Engineering an antibody Fv against the RQC P-site tRNA stabilizing factor

The target was the RQC P-site tRNA stabilizing factor, a protein from bacteria of the Terrabacteria group. Its site combined an acidic helix with neighboring loops and a largely nonpolar strand surface.

Target sequence: MRIDKFLKVTRLVKRRETAKELCEDGDVLLNGKAAKAMSEVNPGDLLTLVLGRHTIVAKILDVRPFANKESAASLYEIVSDTIAERSTPNA

Starting antibody: VH: EVQLVQSGAEVKKPGASVKVSCKASGYTKRGLRIHWVRQAPGQGLEWIGGISSRMGVTIYRRKFQGRVTMTADTSTSTVYMELSSLRSEDTAVYYCARQGGPGLGYWGQGTLVTVSS VL: DVQVTQSPSSLSASVGDRVTITCRSSQSIPPFHTVQYISWYLHKPGKAPQLLIYEESSRASGVPDRFSGSGSGTDFTLTISSLQPEDFATYYCMQRELNIPTFGQGTKVEIK

Backbone model:
Amino acid sequence: MRIDKFLKVTRLVKRRETAKELCEDGDVLLNGKAAKAMSEVNPGDLLTLVLGRHTIVAKILDVRPFANKESAASLYEIVSDTIAERSTPNA
Amino acid sequence: EVQLVQSGAEVKKPGASVKVSCKASGYTKRGLRIHWVRQAPGQGLEWIGGISSRMGVTIYRRKFQGRVTMTADTSTSTVYMELSSLRSEDTAVYYCARQGGPGLGYWGQGTLVTVSS
Amino acid sequence: DVQVTQSPSSLSASVGDRVTITCRSSQSIPPFHTVQYISWYLHKPGKAPQLLIYEESSRASGVPDRFSGSGSGTDFTLTISSLQPEDFATYYCMQRELNIPTFGQGTKVEIK
């Protein structure tokens, strides 16, 4: 399965075009290497994502063409989640 | 091909604000992911902050927090950087750059901001 | 905050010389735990910076093959195999970490 589709199916990303942009911007690693939108993912792969202020590392547990909201999170396991400091409002 | 066109040079007094625009052309379907980088006279390149319109995120370098605001108008493909409480040390050429891949592949022509009494 | 240090700060060279510029990050990051990229830029007065190398070793479109990048961990290198007249400029490395770019202080390459 393409990584951009996987990111949408798992609901890690809402839209497939956003997943493609993340790949193009270098925000997605597959097993420690920059991924392209067309990269193939398999169970056991390690996924690194920059999602806004979050950097998420997830292990892929299963790959399915479809998942509902309840089952989508079961397709991966969060290994770590690091949050960048938020911008402060103008004072 | 992406092109970034910035607003023209500005002369400001200390304590004023400046708002620099950066219009992206040739790439209208993608969200705006723009970084602002400046170079003061005799200095190196210094990152100020970045904005992603699609992700709804801004991140500012800590040095500029409280003085800088970045906004995007996706209808015109334009990003703005506003820097307030200007000092003479803020005199620099200000660049916008589009993140393309893991690097900054496309750069605006630069905007000279001069802060003098 | 990440610190990025270039060496040397300046150098003098002749056309045809091999030039090596190094870039060192203050932090070493395991490859699976964060996103980190090193890129290299050429900057001439009155012009916008130009991307030369991205992802440590990949040349940007239109960049001559005399430019090469290498390295891993905290230590990275830009090499110009045979310096040309148009290559006299200031060179910057940039580390992108946690979606935050940090530029090195620059290396000025001058004609000898």

All structures and outcomes were computed, with effects inferred by comparing predicted interfaces, and none was measured. Residues are numbered sequentially along each chain, without an antibody numbering scheme.

At the start, heavy-chain Arg30, Arg33 and Arg54 and light-chain Arg96 formed salt bridges with the target's acidic patch of Glu21, Glu24, Asp25 and Asp27. CDR-H2 lay against target Gly52 and Arg53, while CDR-L1 covered target Gly26, Leu29, Ala34, Leu46 and Val50. Each variant was made from and compared with the best design so far, called the baseline.

The predicted outcome of heavy-chain p.Gly31Asn, in CDR-H1, was improved engagement of the target. Glycine had only grazed target Glu21, and asparagine grazed Asp25 as well. The pose shifted, adding hydrogen bonds from heavy-chain Gln99 to target Asp27 and from light-chain Glu55 to the backbone of target Ala34, while heavy-chain Arg33 lost its salt bridge to target Asp25. The benefit may have come from this repositioning. The change was kept.

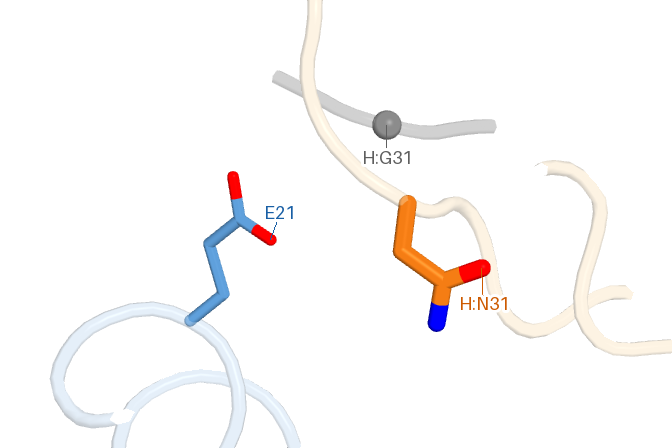
Heavy-chain p.Gly31Asn near target Glu21, with the old residue in gray, the new in orange and the target in blue. Throughout, dashed lines are the polar contacts of just the one model drawn; the text counts only contacts that most of the models share.

The thing to know about heavy-chain p.Leu104Pro, in CDR-H3, is that it strengthened the modelled interaction. Neither residue touched the target consistently, so direct contacts did not explain the result. Elsewhere, heavy-chain Gln99 settled against target Asp25, and heavy-chain Arg54 lost its salt bridge to target Glu21. Proline restricts the backbone and may have favored a useful loop shape. It joined the baseline.

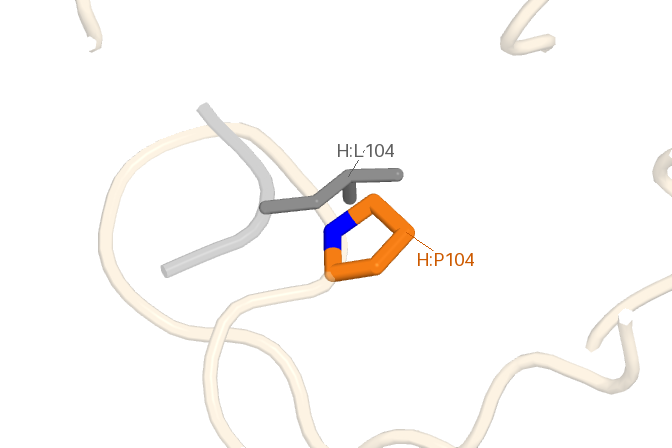
Heavy-chain p.Leu104Pro, with no target residue near enough to be drawn.

For heavy-chain p.Gly101Ile, also in CDR-H3, the takeaway was that predicted binding deteriorated. Glycine had lain lightly against target Glu24, Asp25 and Gly26, whereas isoleucine pressed on Gly26 and Ala34. Added packing is not always useful: a branched side chain may have crowded this close approach or restricted the loop. Glycine stayed.

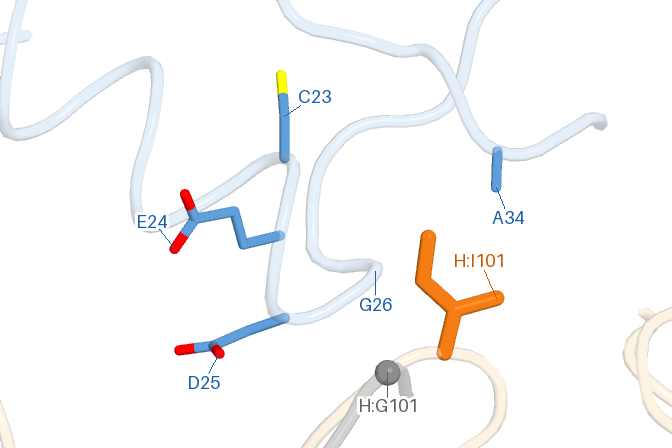
Heavy-chain p.Gly101Ile with target Glu24, Asp25, Gly26 and Ala34.

It seemed that light-chain p.Phe32Ile/p.Asn99Val, placed in the baseline, was favorable to predicted binding. In CDR-L1, isoleucine rested on target Leu46 as phenylalanine had. In CDR-L3, asparagine had packed against target Val50, while valine only brushed Val50, Gly52 and Ala84. Heavy-chain Arg54 regained its salt bridge to target Glu21, and heavy-chain Met55 reached target Leu51. Aliphatic side chains plausibly suited this nonpolar surface, but neither change could be credited alone. Both were carried forward.

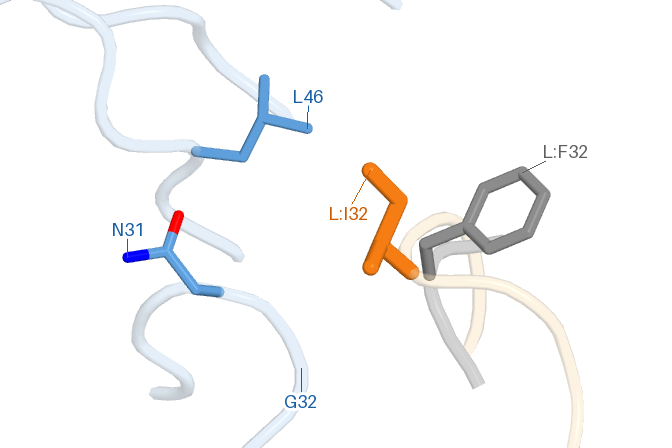
Light-chain p.Phe32Ile with target Asn31, Gly32 and Leu46.

The computed result of heavy-chain p.Arg54Leu, in CDR-H2, was better engagement. Arginine's salt bridge to target Glu21 gave way to leucine packing against target Thr18. Meanwhile, heavy-chain Lys29 took over the salt bridges to target Glu24 and Asp25 from heavy-chain Arg30 and leaned on target Glu21. Exposed ion pairs compete with water, so a nonpolar contact may have been worth more here, although the rearrangement could also have contributed. Leucine entered the baseline.

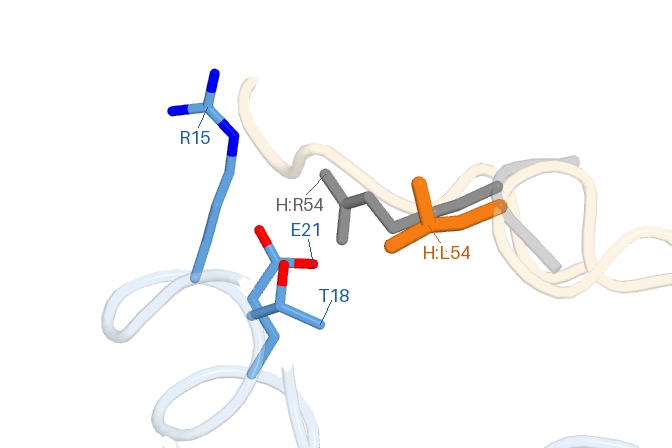
Heavy-chain p.Arg54Leu with target Arg15, Thr18 and Glu21.

The point to note about heavy-chain p.Gly101Gln is that it greatly weakened the predicted interaction. In place of glycine's light contacts, glutamine hydrogen-bonded to the backbone of target Cys23 and Ala35, made a main-chain bond with Glu24 and packed against Ala34. However, light-chain Tyr37 lost its packing on target Gly26 and Ala34, and the salt bridge from heavy-chain Arg33 to target Asp25, present again in the baseline, broke. The new contacts apparently displaced more valuable ones, and the change was dropped.

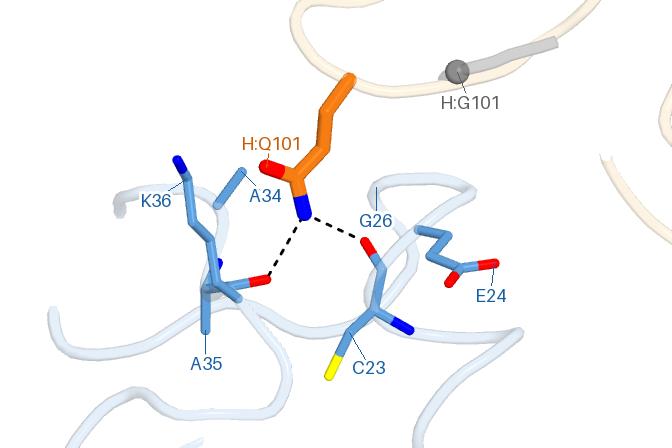
Heavy-chain p.Gly101Gln with target Cys23, Glu24, Ala34 and Ala35.

With heavy-chain p.Pro102Gln, the finding was that modelled binding deteriorated sharply. This CDR-H3 proline had skimmed target Asp25 and Gly26, but glutamine made no lasting contact. Target Asp25 lost its salt bridge with heavy-chain Arg33 and paired with heavy-chain Arg98. So large an effect from so light a contact suggested that proline helped shape the loop, and it was retained.

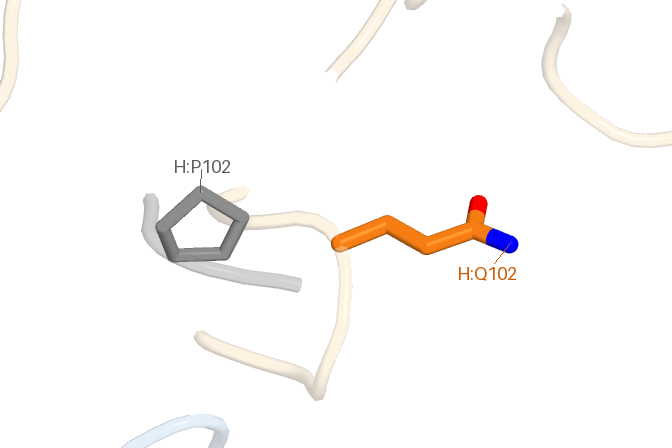
Heavy-chain p.Pro102Gln, with the old binder superimposed on the new pose and no target residue close enough to draw.

Heavy-chain p.Lys29Gly, in CDR-H1, seemed inconsequential for predicted binding. Lysine's salt bridges to target Glu24 and Asp25 disappeared, and its packing on Glu21 dwindled to a faint touch. Heavy-chain Arg30, however, resumed those salt bridges, giving up its hydrogen bonds to target Thr18 and Glu21. The neighboring basic residues appeared able to substitute for each other. With no clear gain, the baseline kept lysine.

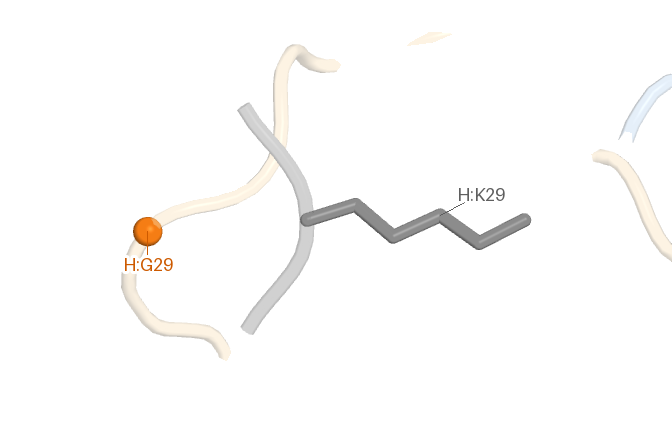
Heavy-chain p.Lys29Gly, with the old binder overlaid on the new pose and no target residue within drawing range.

The outcome of light-chain p.Tyr37Ser, in CDR-L1, was a loss in predicted engagement. Tyrosine had hydrogen-bonded to the backbone of target Gly26 and lain against Gly26 and Ala34, whereas serine held no stable contact. Such small target residues leave room for an aromatic ring, and serine was probably too short to reach them. Tyrosine remained.

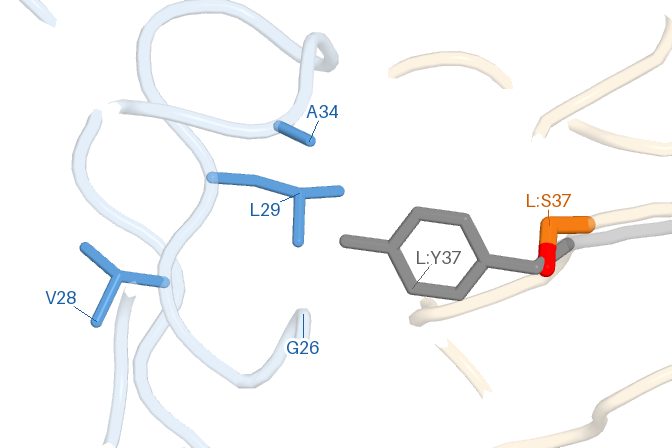
Light-chain p.Tyr37Ser with target Gly26, Val28, Leu29 and Ala34.

What mattered about heavy-chain p.Pro102Asn was that it weakened the computed interaction. Asparagine brushed target Asp25 and Gly26 just as proline had, so local contacts did not explain the loss. Farther away, heavy-chain Arg30 and Gln65 lost their packing on target Glu21 and Arg86, respectively. Although milder than with glutamine, the result again pointed to a role for proline's constrained backbone. The baseline stood.

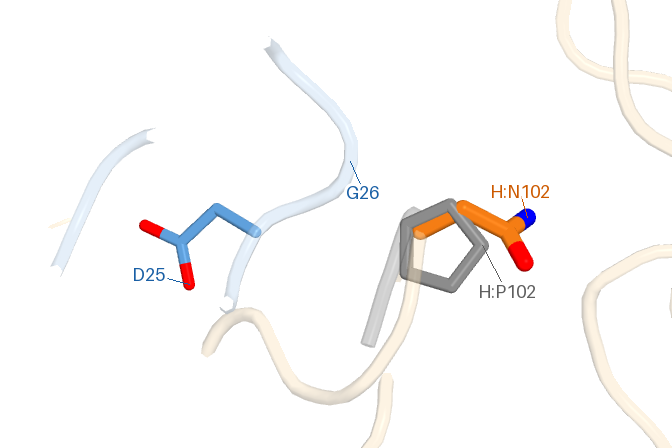
Heavy-chain p.Pro102Asn with target Asp25 and Gly26.

The takeaway for heavy-chain p.Leu54Ala was that expected binding declined. Alanine did not maintain leucine's contact with target Thr18, and the adjacent heavy-chain Met55 came away from target Leu51. Alanine and leucine both lack arginine's charge, so the comparison suggested that leucine's nonpolar bulk had value of its own. Leucine was kept.

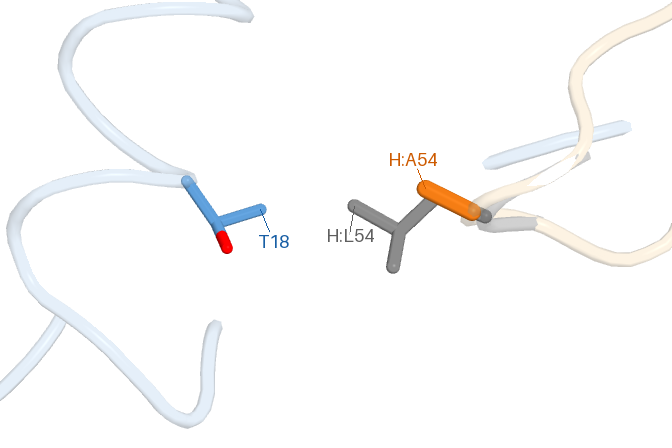
Heavy-chain p.Leu54Ala with target Thr18.

Introduced into the baseline, heavy-chain p.Met55Ile appeared unfavorable to modelled binding. The CDR-H2 methionine had lain across target Leu51 and Gly52, but isoleucine scarcely reached Gly52. Both are hydrophobic, so shape was the likely difference: the long, flexible methionine could extend where a shorter, branched side chain could not. The change was discarded.

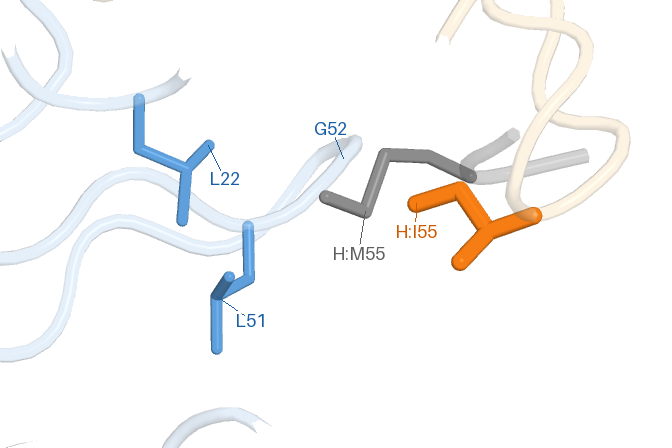
Heavy-chain p.Met55Ile with target Leu22, Leu51 and Gly52.

The predicted outcome of light-chain p.Leu98Asp, in CDR-L3, was a large loss of engagement. Leucine had packed against target Thr55. The variant could not be placed reliably on the target, so its contacts were unknown. Losing nonpolar packing while bringing a negative charge toward an acidic target was a plausible cause. Leucine stayed in place.

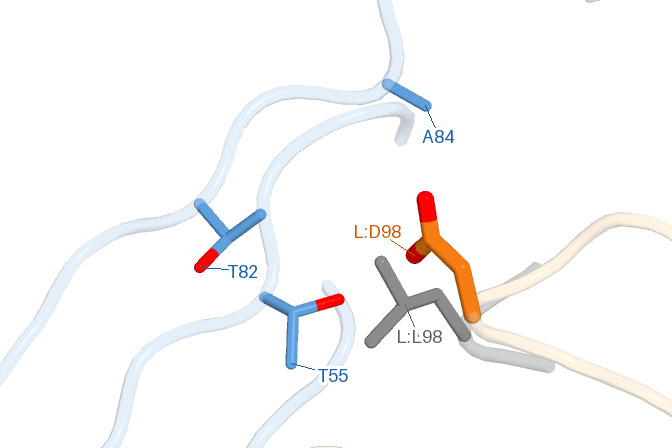
Light-chain p.Leu98Asp, superimposed on the earlier design's pose, with target Thr55, Thr82 and Ala84.

The thing to note about light-chain p.Tyr37Met is that it severely weakened the modelled interaction. Methionine preserved packing on target Gly26 and Ala34 and added Leu29, but lacked tyrosine's hydrogen bond to the Gly26 backbone. Serine had also lost that bond, suggesting that the position needed a hydroxyl with sufficient reach. The contacts did not clearly explain why methionine cost more than serine. The variant was set aside.

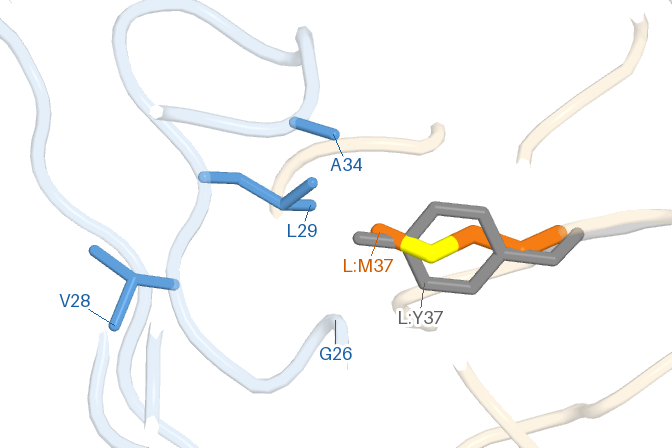
Light-chain p.Tyr37Met with target Gly26, Val28, Leu29 and Ala34.

For heavy-chain p.Gly101Glu, the upshot was that predicted binding fell steeply. Where glycine had hardly touched the target, glutamate made a main-chain hydrogen bond with Glu24 and packed against Ala34. Heavy-chain Lys29 and Arg33 lost salt bridges to target Glu24 and Asp25, respectively, and light-chain Tyr37 lost its packing on target Gly26. Charge repulsion may have contributed, but neutral glutamine and isoleucine had also done harm, making crowding or backbone restriction the likelier common cause. Glycine was retained.

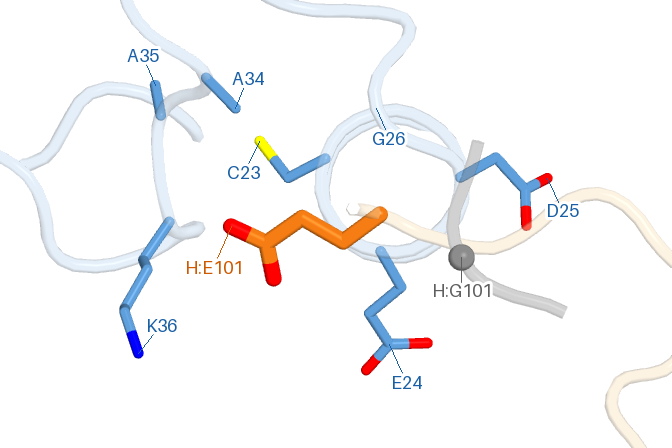
Heavy-chain p.Gly101Glu with target Glu24, Asp25, Gly26 and Ala34.

It seemed that heavy-chain p.Val57Tyr/p.Thr58Ala, in CDR-H2, was unfavorable to computed binding. Tyrosine rested on target Gly52 as valine had, but threonine's backbone hydrogen bond to target Arg53 vanished with alanine, and heavy-chain Met55 lost its packing on target Gly52. Since alanine has the same backbone groups, the loop may have moved. Neither change could be blamed alone, and neither was kept.

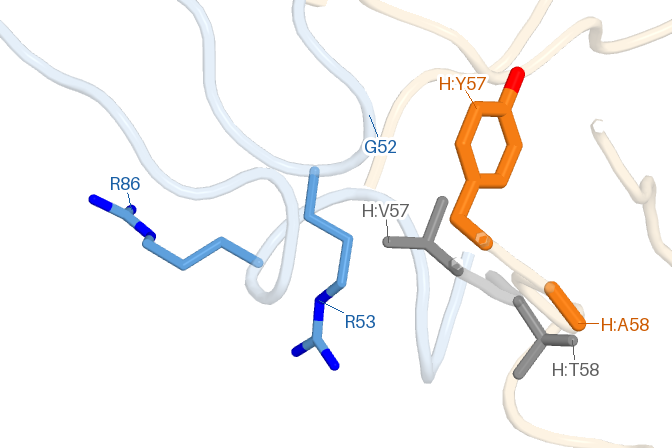
Heavy-chain p.Val57Tyr/p.Thr58Ala with target Gly52, Arg53 and Arg86.

The best design overall carried heavy-chain p.Gly31Asn/p.Arg54Leu/p.Leu104Pro and light-chain p.Phe32Ile/p.Asn99Val. Its predicted binding was far better than that of the starting antibody, and its interface was modelled with confidence.

Final antibody: VH: EVQLVQSGAEVKKPGASVKVSCKASGYTKRNLRIHWVRQAPGQGLEWIGGISSLMGVTIYRRKFQGRVTMTADTSTSTVYMELSSLRSEDTAVYYCARQGGPGPGYWGQGTLVTVSS VL: DVQVTQSPSSLSASVGDRVTITCRSSQSIPPIHTVQYISWYLHKPGKAPQLLIYEESSRASGVPDRFSGSGSGTDFTLTISSLQPEDFATYYCMQRELVIPTFGQGTKVEIK

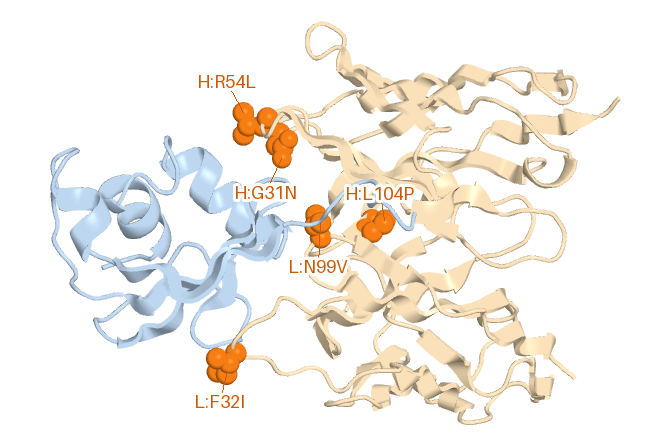
The final complex, with the target in pale blue, the antibody in pale orange and side chains that differ from the start as orange spheres.

Against this target, the predictions favored basic side chains facing Glu24, Asp25 and Asp27, supplied by heavy-chain Lys29 or Arg30, heavy-chain Arg33 and light-chain Arg96. Around them, they favored nonpolar side chains with enough reach: heavy-chain Leu54 on target Thr18, heavy-chain Met55 on target Leu51 and Gly52, and light-chain Leu98 on target Thr55. Light-chain Tyr37 offered both packing and a hydrogen bond at target Gly26, and light-chain Ile32 and Val99 were favored as a pair. Heavy-chain Asn31, Gly101, Pro102 and Pro104 were preferred despite little or no contact, probably because they set the pose and loop shape.

The predictions argued against adding bulk at heavy-chain position 101, replacing heavy-chain Pro102 or light-chain Tyr37, shortening heavy-chain Leu54 or Met55, and placing an acid at light-chain position 98. They also favored leaving heavy-chain Val57 and Thr58 together against target Gly52 and Arg53.